Scientist: The target is phosphoribosylglycinamide formyltransferase from Bacteroidota: MATPMPRNIKVHLAIFASGGGSNAQQICSYFSHHPWIDISLIVTNNPNAGVLKVADAFGIPSCVLSKEKRSDKEYMFTLLKQHHVDYIILAGYLLLIPDWLIARFHNKILNIHPSLLPKYGGKGMYGHHVHQAVYDHRDAISGMTIHVVNEEFDKGEILFQKSVAITEDMMPNDIASAVLRLEHRFYSEVIEKYITSHQ

The starting binder is a nanobody, numbered sequentially along its chain: QVQLVESGGGLVQAGGSLRLSCTASGRTSSIKTMAWFRQAPGKEREFLATVRWSGGTTYYMDSVKGRFTISRDKGKNTVYLQMDSLKPEDTAVYYCTAVGYRRPTDKYWGQGTQVTVSS

The two are predicted to dock like this:
């Protein structure tokens, strides 16, 4: 489950998500009994996001941010401070992270992308669009990338990549499922290892 | 401190059912959520399901959704796992867990109860 750490310091993560939150679900379950890492806040831009049910079931505070509020630097810093947030974990969050938030959380914002970056990265390449592109190009391999967030789409330091073979009979939904299994398998472990190495 | 004691494990044939119980004692007023994990021989512990103590909202992993049901009885400080349509792959030690209100010591584990599903 969790790797023991000989510290009394608690590290708090916020999860940012826009949709159903399947990666958020895996992260919440992975850290739910972790001795010193805790998920203290779930943030979404979508009042109908499925991740809100995940937050409720795990007893994690959640916040739905309007465009006005997520653009408000002082509001966001106050919110994140109130929840003691040390790291921001992006899990299907479809909006850009403002430069002032990246600066405040320098090297403390992690993201997962459903391709082997730099391939299929950049603006507009998210979710099913990536898997459709893999299918359309008949790539023999796909995968996922976990990286640190900076000011440019998907170009921060790569922390981890894992590939999966794509067979000729796989449709875009099959590719998506194969990549998602990699995401669920590895994201939480990489998050834990990154945080542990930076404490 | 909260103590958790599981019961209801045992040997069952494939396709059968078992109901696990876990009773919390001690400082139980601070419980936020309760959950079930399992660990099969040679494998890592696997999260199964959780329930929010006050509101009853539940979440299930896909591997057990539709076959397992988590529930709670606040009056008895007890959480249950009803396991139906059991498969040999469900053979494991099952652990009850509780999470309290955000203190380093607010995460508790029971001793575990063995479930063995024979073909």
């Amino acid at each position: 489950m969790a790797t023991p750490m000989p510290r009394n310091i608690k590290v708090h993560l916020a999860i940012f998500a826009s949709g159903g939150g399947s990666n958020a679900q895996q992260i919440c379950s992975y850290f739910s009994h972790h001795p010193w890492i805790d998920i203290s806040l779930i943030v979404t831009n979508n009042p109908n996001a499925g991740v809100l049910k995940v937050a409720d079931a795990f007893g994690i505070p959640s916040c739905v941010l309007s465009k006005e509020k997520r653009s408000d630097k002082e509001y966001m810093f106050t919110l994140l401070k109130q929840h003691h947030v040390d790291y921001i974990i992006l899990a299907g969050y479809l909006l850009l992270i403002p430069d002032w938030l990246i600066a405040r959380f320098h090297n403390k914002i992690l993201n997962i992308h459903p391709s082997l970056l730099p391939k299929y990265g950049g603006k507009g390449m998210y979710g099913h669009h990536v898997h459709q592109a893999v299918y359309d190009h008949r790539d023999a391999i796909s995968g996922m990338t976990i990286h640190v967030v900076n000011e440019e789409f998907d170009k921060g330091e790569i922390l981890f990549q894992k590939s999966v073979a794509i067979t000729e009979d796989m449709m875009p939904n099959d590719i998506a499922s194969a990549v998602l299994r990699l995401e669920h398998r590895f994201y939480s472990e990489v998050i834990e290892k990154y945080i542990t190495s930076h404490q | 401190q909260v103590q958790l004691v599981e019961s209801g494990g045992g040997l069952v044939q494939a396709g059968g059912s078992l109901r696990l119980s876990c009773t919390a004692s001690g400082r139980t007023s601070s419980i936020k959520t309760m959950a079930w994990f399992r660990q099969a021989p040679g494998k890592e512990r696997e999260f199964l399901a959780t329930v929010r103590w006050s509101g009853g909202t539940t979440y299930y992993m896909d591997s057990v959704k539709g076959r397992f049901t988590i529930s709670r009885d606040k009056g008895k400080n007890t959480v249950y796992l009803q396991m139906d349509s059991l498969k040999p792959e469900d053979t494991a030690v099952y652990y009850c867990t509780a999470v309290g209100y955000r203190r380093p010591t607010d995460k508790y584990w029971g001793q575990g109860t063995q479930v063995t599903v024979s073909s």

Where does it sit?

Colleague: Against the target's helical residues Q25, S29, S32 and D56 to F58, and its loop residues H33, H34 and G59. All structures and outcomes here are computed, not measured. Each round mutates the parent sequence, the best binder so far.

Scientist: What do A98L and V99L together do to predicted binding?

Colleague: Decline. In CDR3, V99 rests on target H33 and A98 grazes it. The variant has no reliable pose; crowding is plausible, but neither leucine can be singled out.

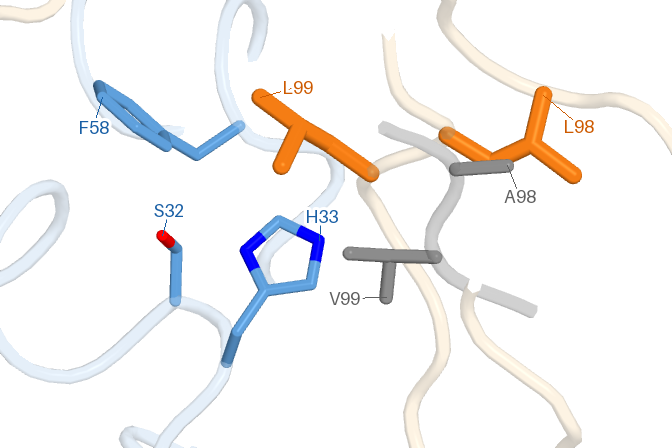
A98L and V99L near target S32, H33 and F58, with old side chains gray, new ones orange and target residues blue. Throughout, dashed lines are the polar contacts of just the one model drawn; a bond that most other predictions lack is treated as absent in the text.

Scientist: Is V99I alone predicted to improve on the parent sequence?

Colleague: No, a step backward, with no dependable pose. Isoleucine adds just one carbon, suggesting little spare room beside target H33.

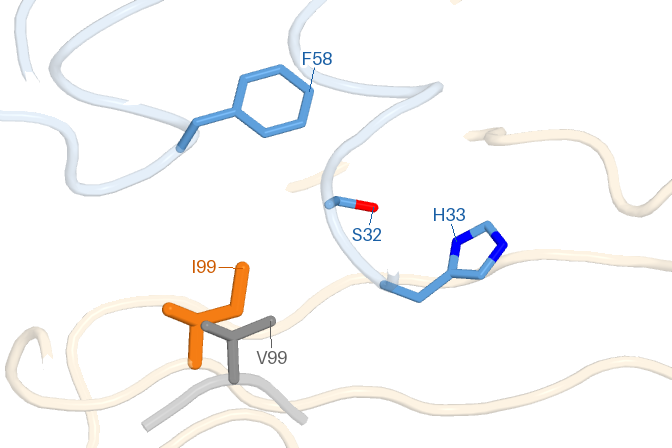
V99I near target S32, H33 and F58.

Scientist: Does Y108N cost us binding?

Colleague: Yes, predicted binding drops, and the placement becomes uncertain. This CDR3 tyrosine only brushes target H33, so its contacts don't explain the loss.

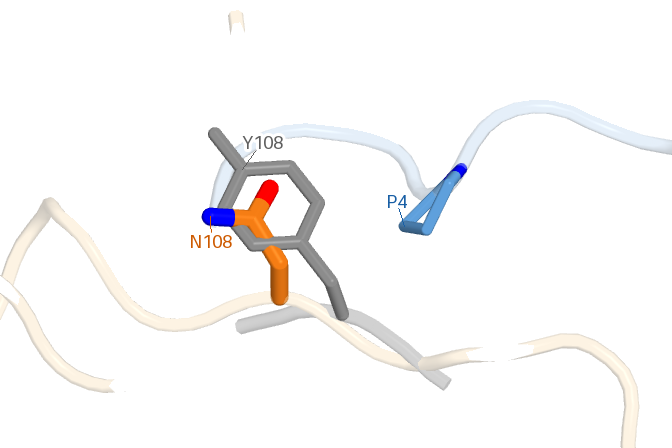
Y108N near target P4.

Scientist: Your forecast for T50D with R52S?

Colleague: Decline. In CDR2, T50 lies against target A57 and F58, while R52 forms a salt bridge with D56 and hydrogen-bonds to its backbone. No clear pose emerges. A charge on that nonpolar patch could hurt, as could losing the D56 bonds.

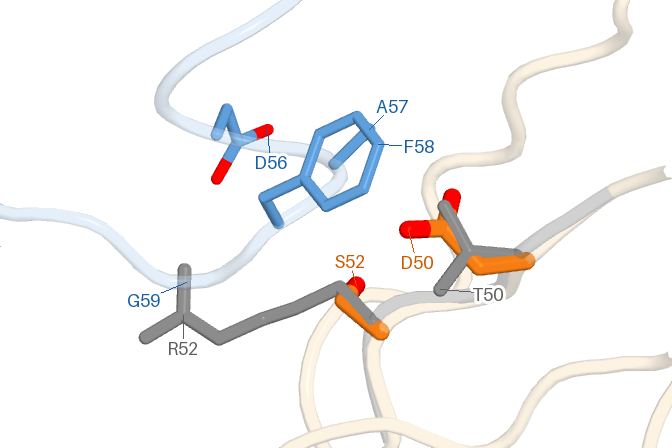
T50D and R52S overlaid on the parent's pose, near target D56, A57, F58 and G59.

Scientist: Is K32Y an improvement?

Colleague: No, it is predicted to bind worse and cannot be placed confidently. K32, in CDR1, touches target G59 and hydrogen-bonds to its backbone, which a rigid ring may struggle to reproduce.

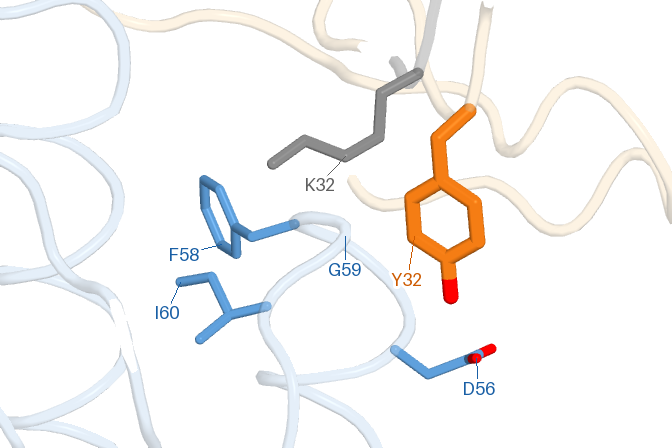
K32Y near target D56, F58, G59 and I60.

Scientist: Do we lose anything with R52I?

Colleague: Yes, modelled binding weakens, leaving no trustworthy pose. Isoleucine's side chain cannot hydrogen-bond, so target D56 probably loses a polar partner.

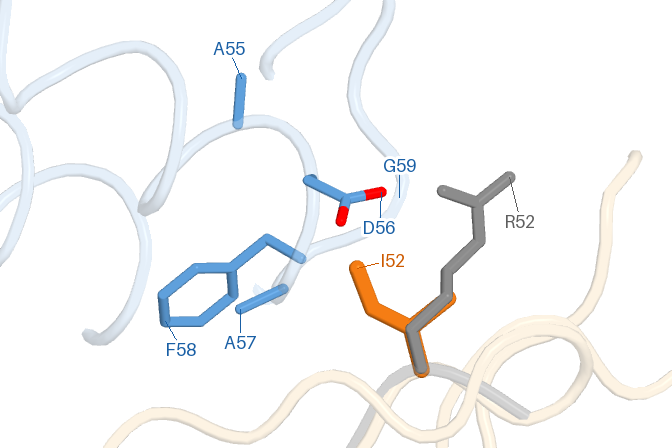
R52I overlaid on the parent's pose, near target D56, A57 and G59.

Scientist: What is the predicted effect of Y59R?

Colleague: Decline. Y59, in CDR2, hydrogen-bonds to target Q25 and leans on F58. The new pose is unresolved, but arginine's positive charge may sit poorly near target K53.

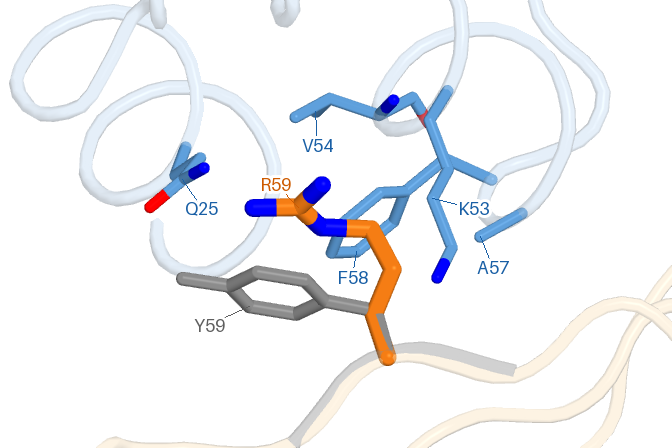
Y59R overlaid on the parent's pose, near target Q25, K53 and F58.

Scientist: Does R52N beat the parent sequence?

Colleague: Yes, a large predicted improvement, and it carries forward. Asparagine gives up the salt bridge but hydrogen-bonds to both the side chain and backbone of target D56. Binder T50 gains a hydrogen bond to target A57's backbone, and binder R103 reaches target D38 and G59. A short amide seems to let the loop seat better while still satisfying D56.

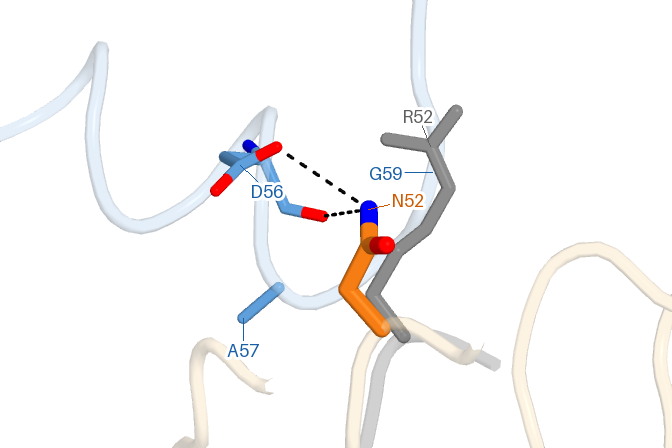
R52N near target D56, A57 and G59.

Scientist: Is there a cost to Y59E with R103S?

Colleague: No, predicted binding gains, and both join the parent sequence. E59 trades tyrosine's packing on target Q25 and F58 for a salt bridge with K53 and contact with V54 and A57. Binder T58's backbone also bonds to K53. In CDR3, S103 drops arginine's contacts, and K107 loses a salt bridge to target D38. Pairing opposite charges may help, but neither mutation can take sole credit.

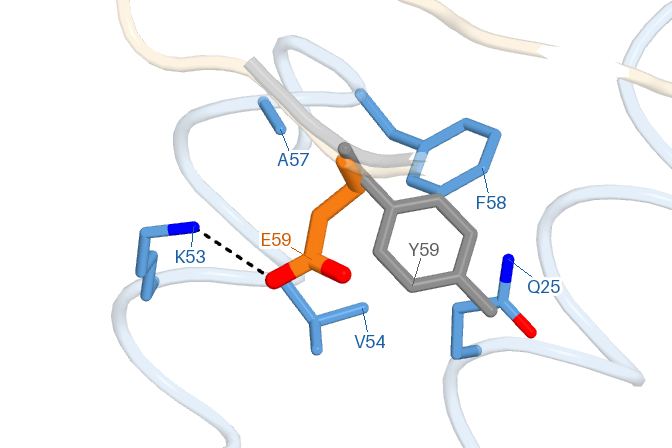
Y59E near target Q25, K53, V54, A57 and F58.

Scientist: A verdict on the prediction on T33V?

Colleague: Decline. At this CDR1 position, both side chains pack against target F58, so the contacts offer no explanation. Valine is similar in shape, which hints that threonine's hydroxyl matters.

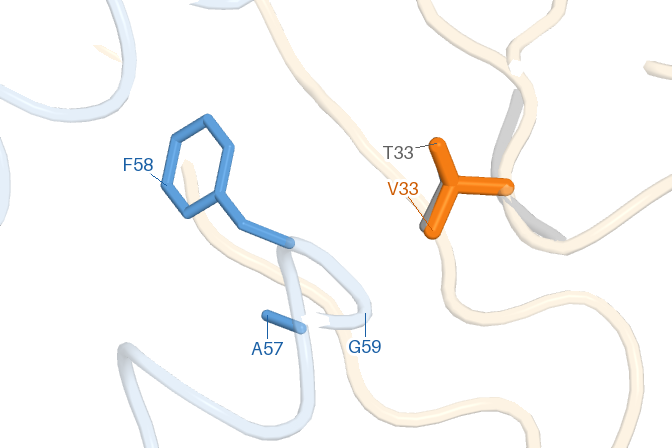
T33V near target A57, F58 and G59.

Scientist: Are K32L and P104M together an improvement?

Colleague: No, a big step backward in predicted binding, with no credible pose. Leucine cannot make lysine's hydrogen bond to target G59. P104 has no lasting target contact but may shape CDR3, so either could be responsible.

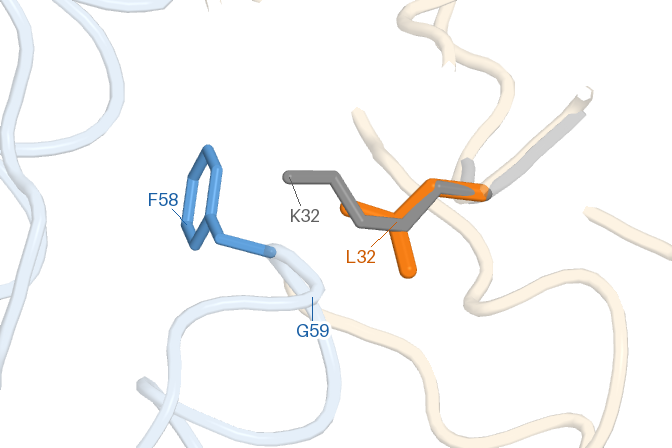
K32L overlaid on the parent's pose, near target F58 and G59.

Scientist: Does R27L with A98V cost us anything?

Colleague: No, predicted binding holds about level, and the parent sequence stays. Position 27, in CDR1, makes no stable contact either way, and V98 loses alanine's light touch on target H33. The binder shifts, its first two residues meeting target M1 and A2 while contacts with K53, F58 and G59 are lost. Those changes may cancel.

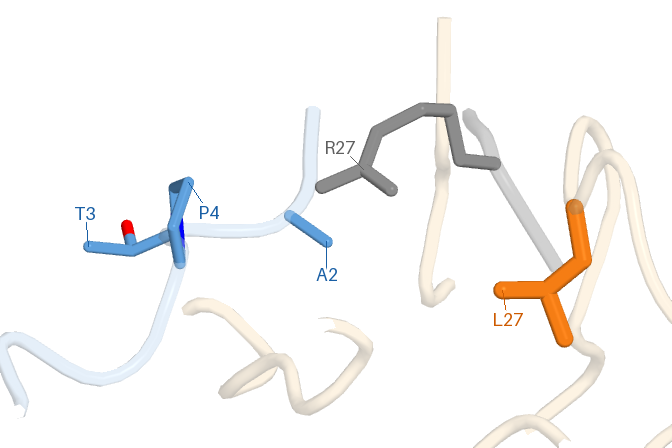
R27L near target A2, T3 and P4.

Scientist: Can you sum up T97I?

Colleague: Decline, and the predicted loss is large. T97, in CDR3, packs on target H33 and hydrogen-bonds to it; isoleucine merely skims S32. The pose moves, and binder V99 and K107 lose H33 too. K107 swaps its bond to target H34's backbone for a salt bridge with D38. The small hydroxyl side chain appears to anchor this whole cluster.

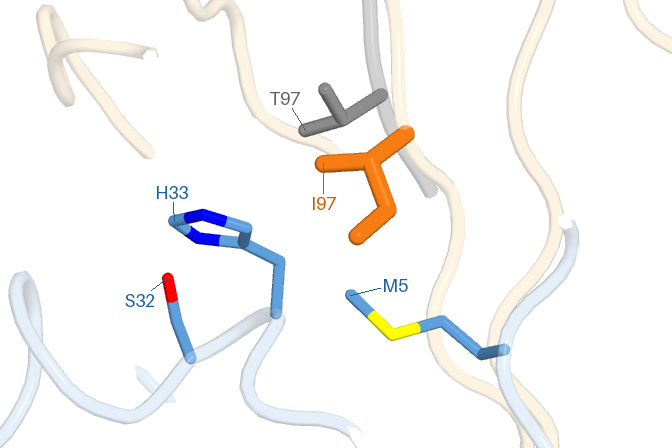
T97I near target M5, S32 and H33.

Scientist: Would N52R with P104G improve on the parent sequence?

Colleague: No, the prediction is worse. Arginine restores the salt bridge with target D56, while G104 only grazes target K10 and D38. This fits the earlier preference for asparagine, though glycine may also loosen CDR3.

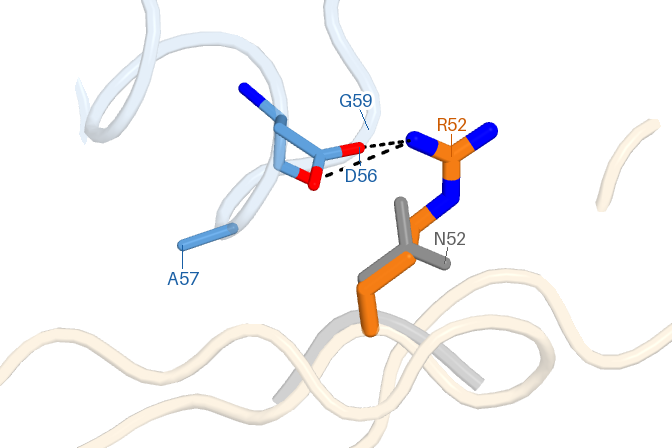
N52R near target D56, A57 and G59.

Scientist: Do K32T and T50I together cost binding?

Colleague: Yes, a great deal in the model, and no convincing pose remains. Threonine may be too short to reach target G59, and isoleucine lacks the hydroxyl for bonding to target A57's backbone. Their effects can't be separated.

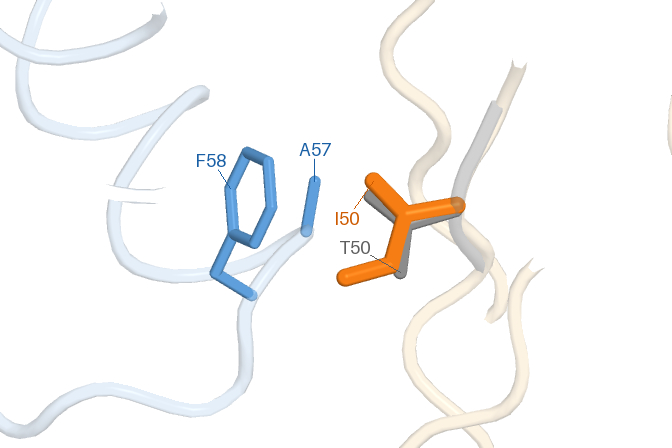
T50I overlaid on the parent's pose, near target A57 and F58.

Scientist: What change is predicted for V51I?

Colleague: None, or close to it, so we keep valine. Either side chain at this CDR2 position hardly meets target A57, so the extra carbon probably has little to act on.

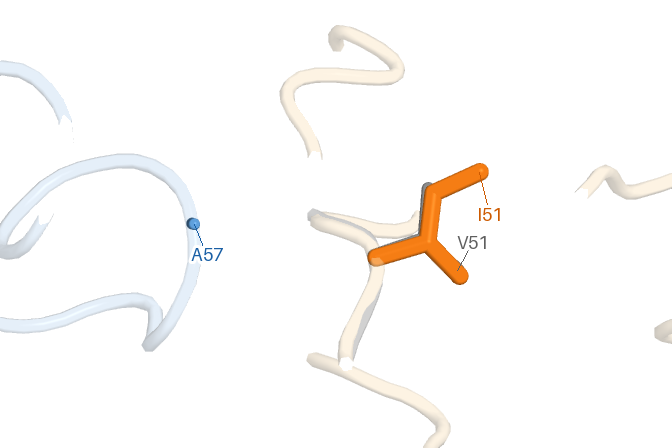
V51I near target A57.

Scientist: Is T33N better than the parent sequence?

Colleague: No, it is expected to bind less well. Asparagine still touches target F58, so contacts again don't explain it. Given the valine result, threonine's shape and hydroxyl may both be needed.

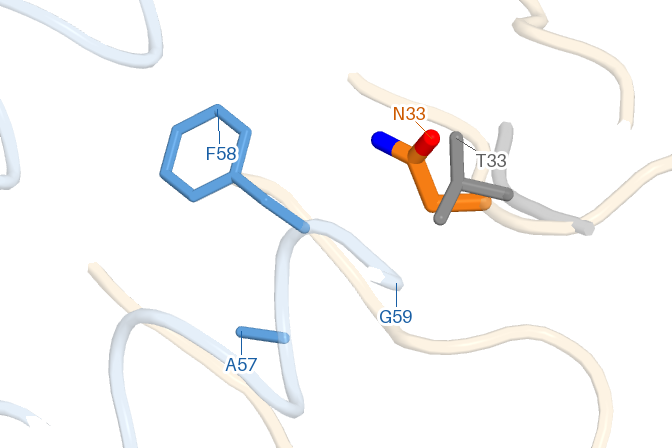
T33N near target A57, F58 and G59.

Scientist: Do we pay anything for E59L?

Colleague: No, it gains predicted binding and is kept. The salt bridge and binder T58's backbone bond to target K53 disappear, but leucine packs against target Q25, V54, A57 and F58. Binder M61 now meets target Q25 and S29, and binder P104 meets target W36. Filling this largely nonpolar patch seems worth more than pairing charges.

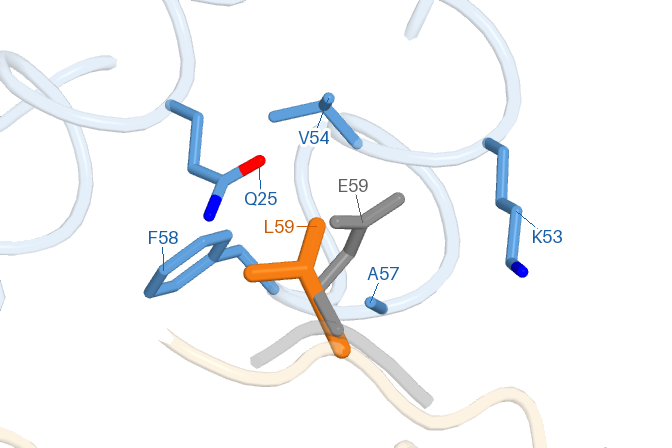
E59L near target Q25, K53, V54, A57 and F58.

Scientist: Which design is best overall?

Colleague: The one carrying R52N, Y59L and R103S, predicted to bind far better than the start, with a confidently modelled interface: QVQLVESGGGLVQAGGSLRLSCTASGRTSSIKTMAWFRQAPGKEREFLATVNWSGGTTLYMDSVKGRFTISRDKGKNTVYLQMDSLKPEDTAVYYCTAVGYRSPTDKYWGQGTQVTVSS

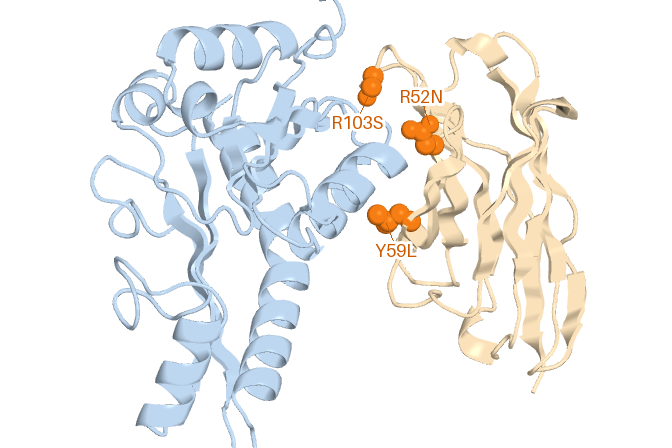
The final complex, with the target pale blue, the binder pale orange and side chains that differ from the start as orange spheres.

Scientist: So what does this target want from a binder?

Colleague: The predictions favor two contact areas. Along the target's K53 to F58 helix, they favor a short amide at binder position 52 to hydrogen-bond with D56, and leucine at 59 to cover V54, A57 and F58. Binder T33, T50 and framework F47 also pack on target F58, with K32 beside G59.

Around target H33, they favor a small hydrogen-bonding threonine at binder position 97 and valine at 99, supported by F37, K107 and W109. Binder S103 hydrogen-bonds to target D38 in the final model, though that mutation is never tested alone.

The predictions argue against extra bulk at 99, isoleucine at 52 or 97, arginine at 59, and replacing K32, T33 or Y108. At both 52 and 59, a well-fitting neutral side chain is predicted to outperform one that makes a salt bridge.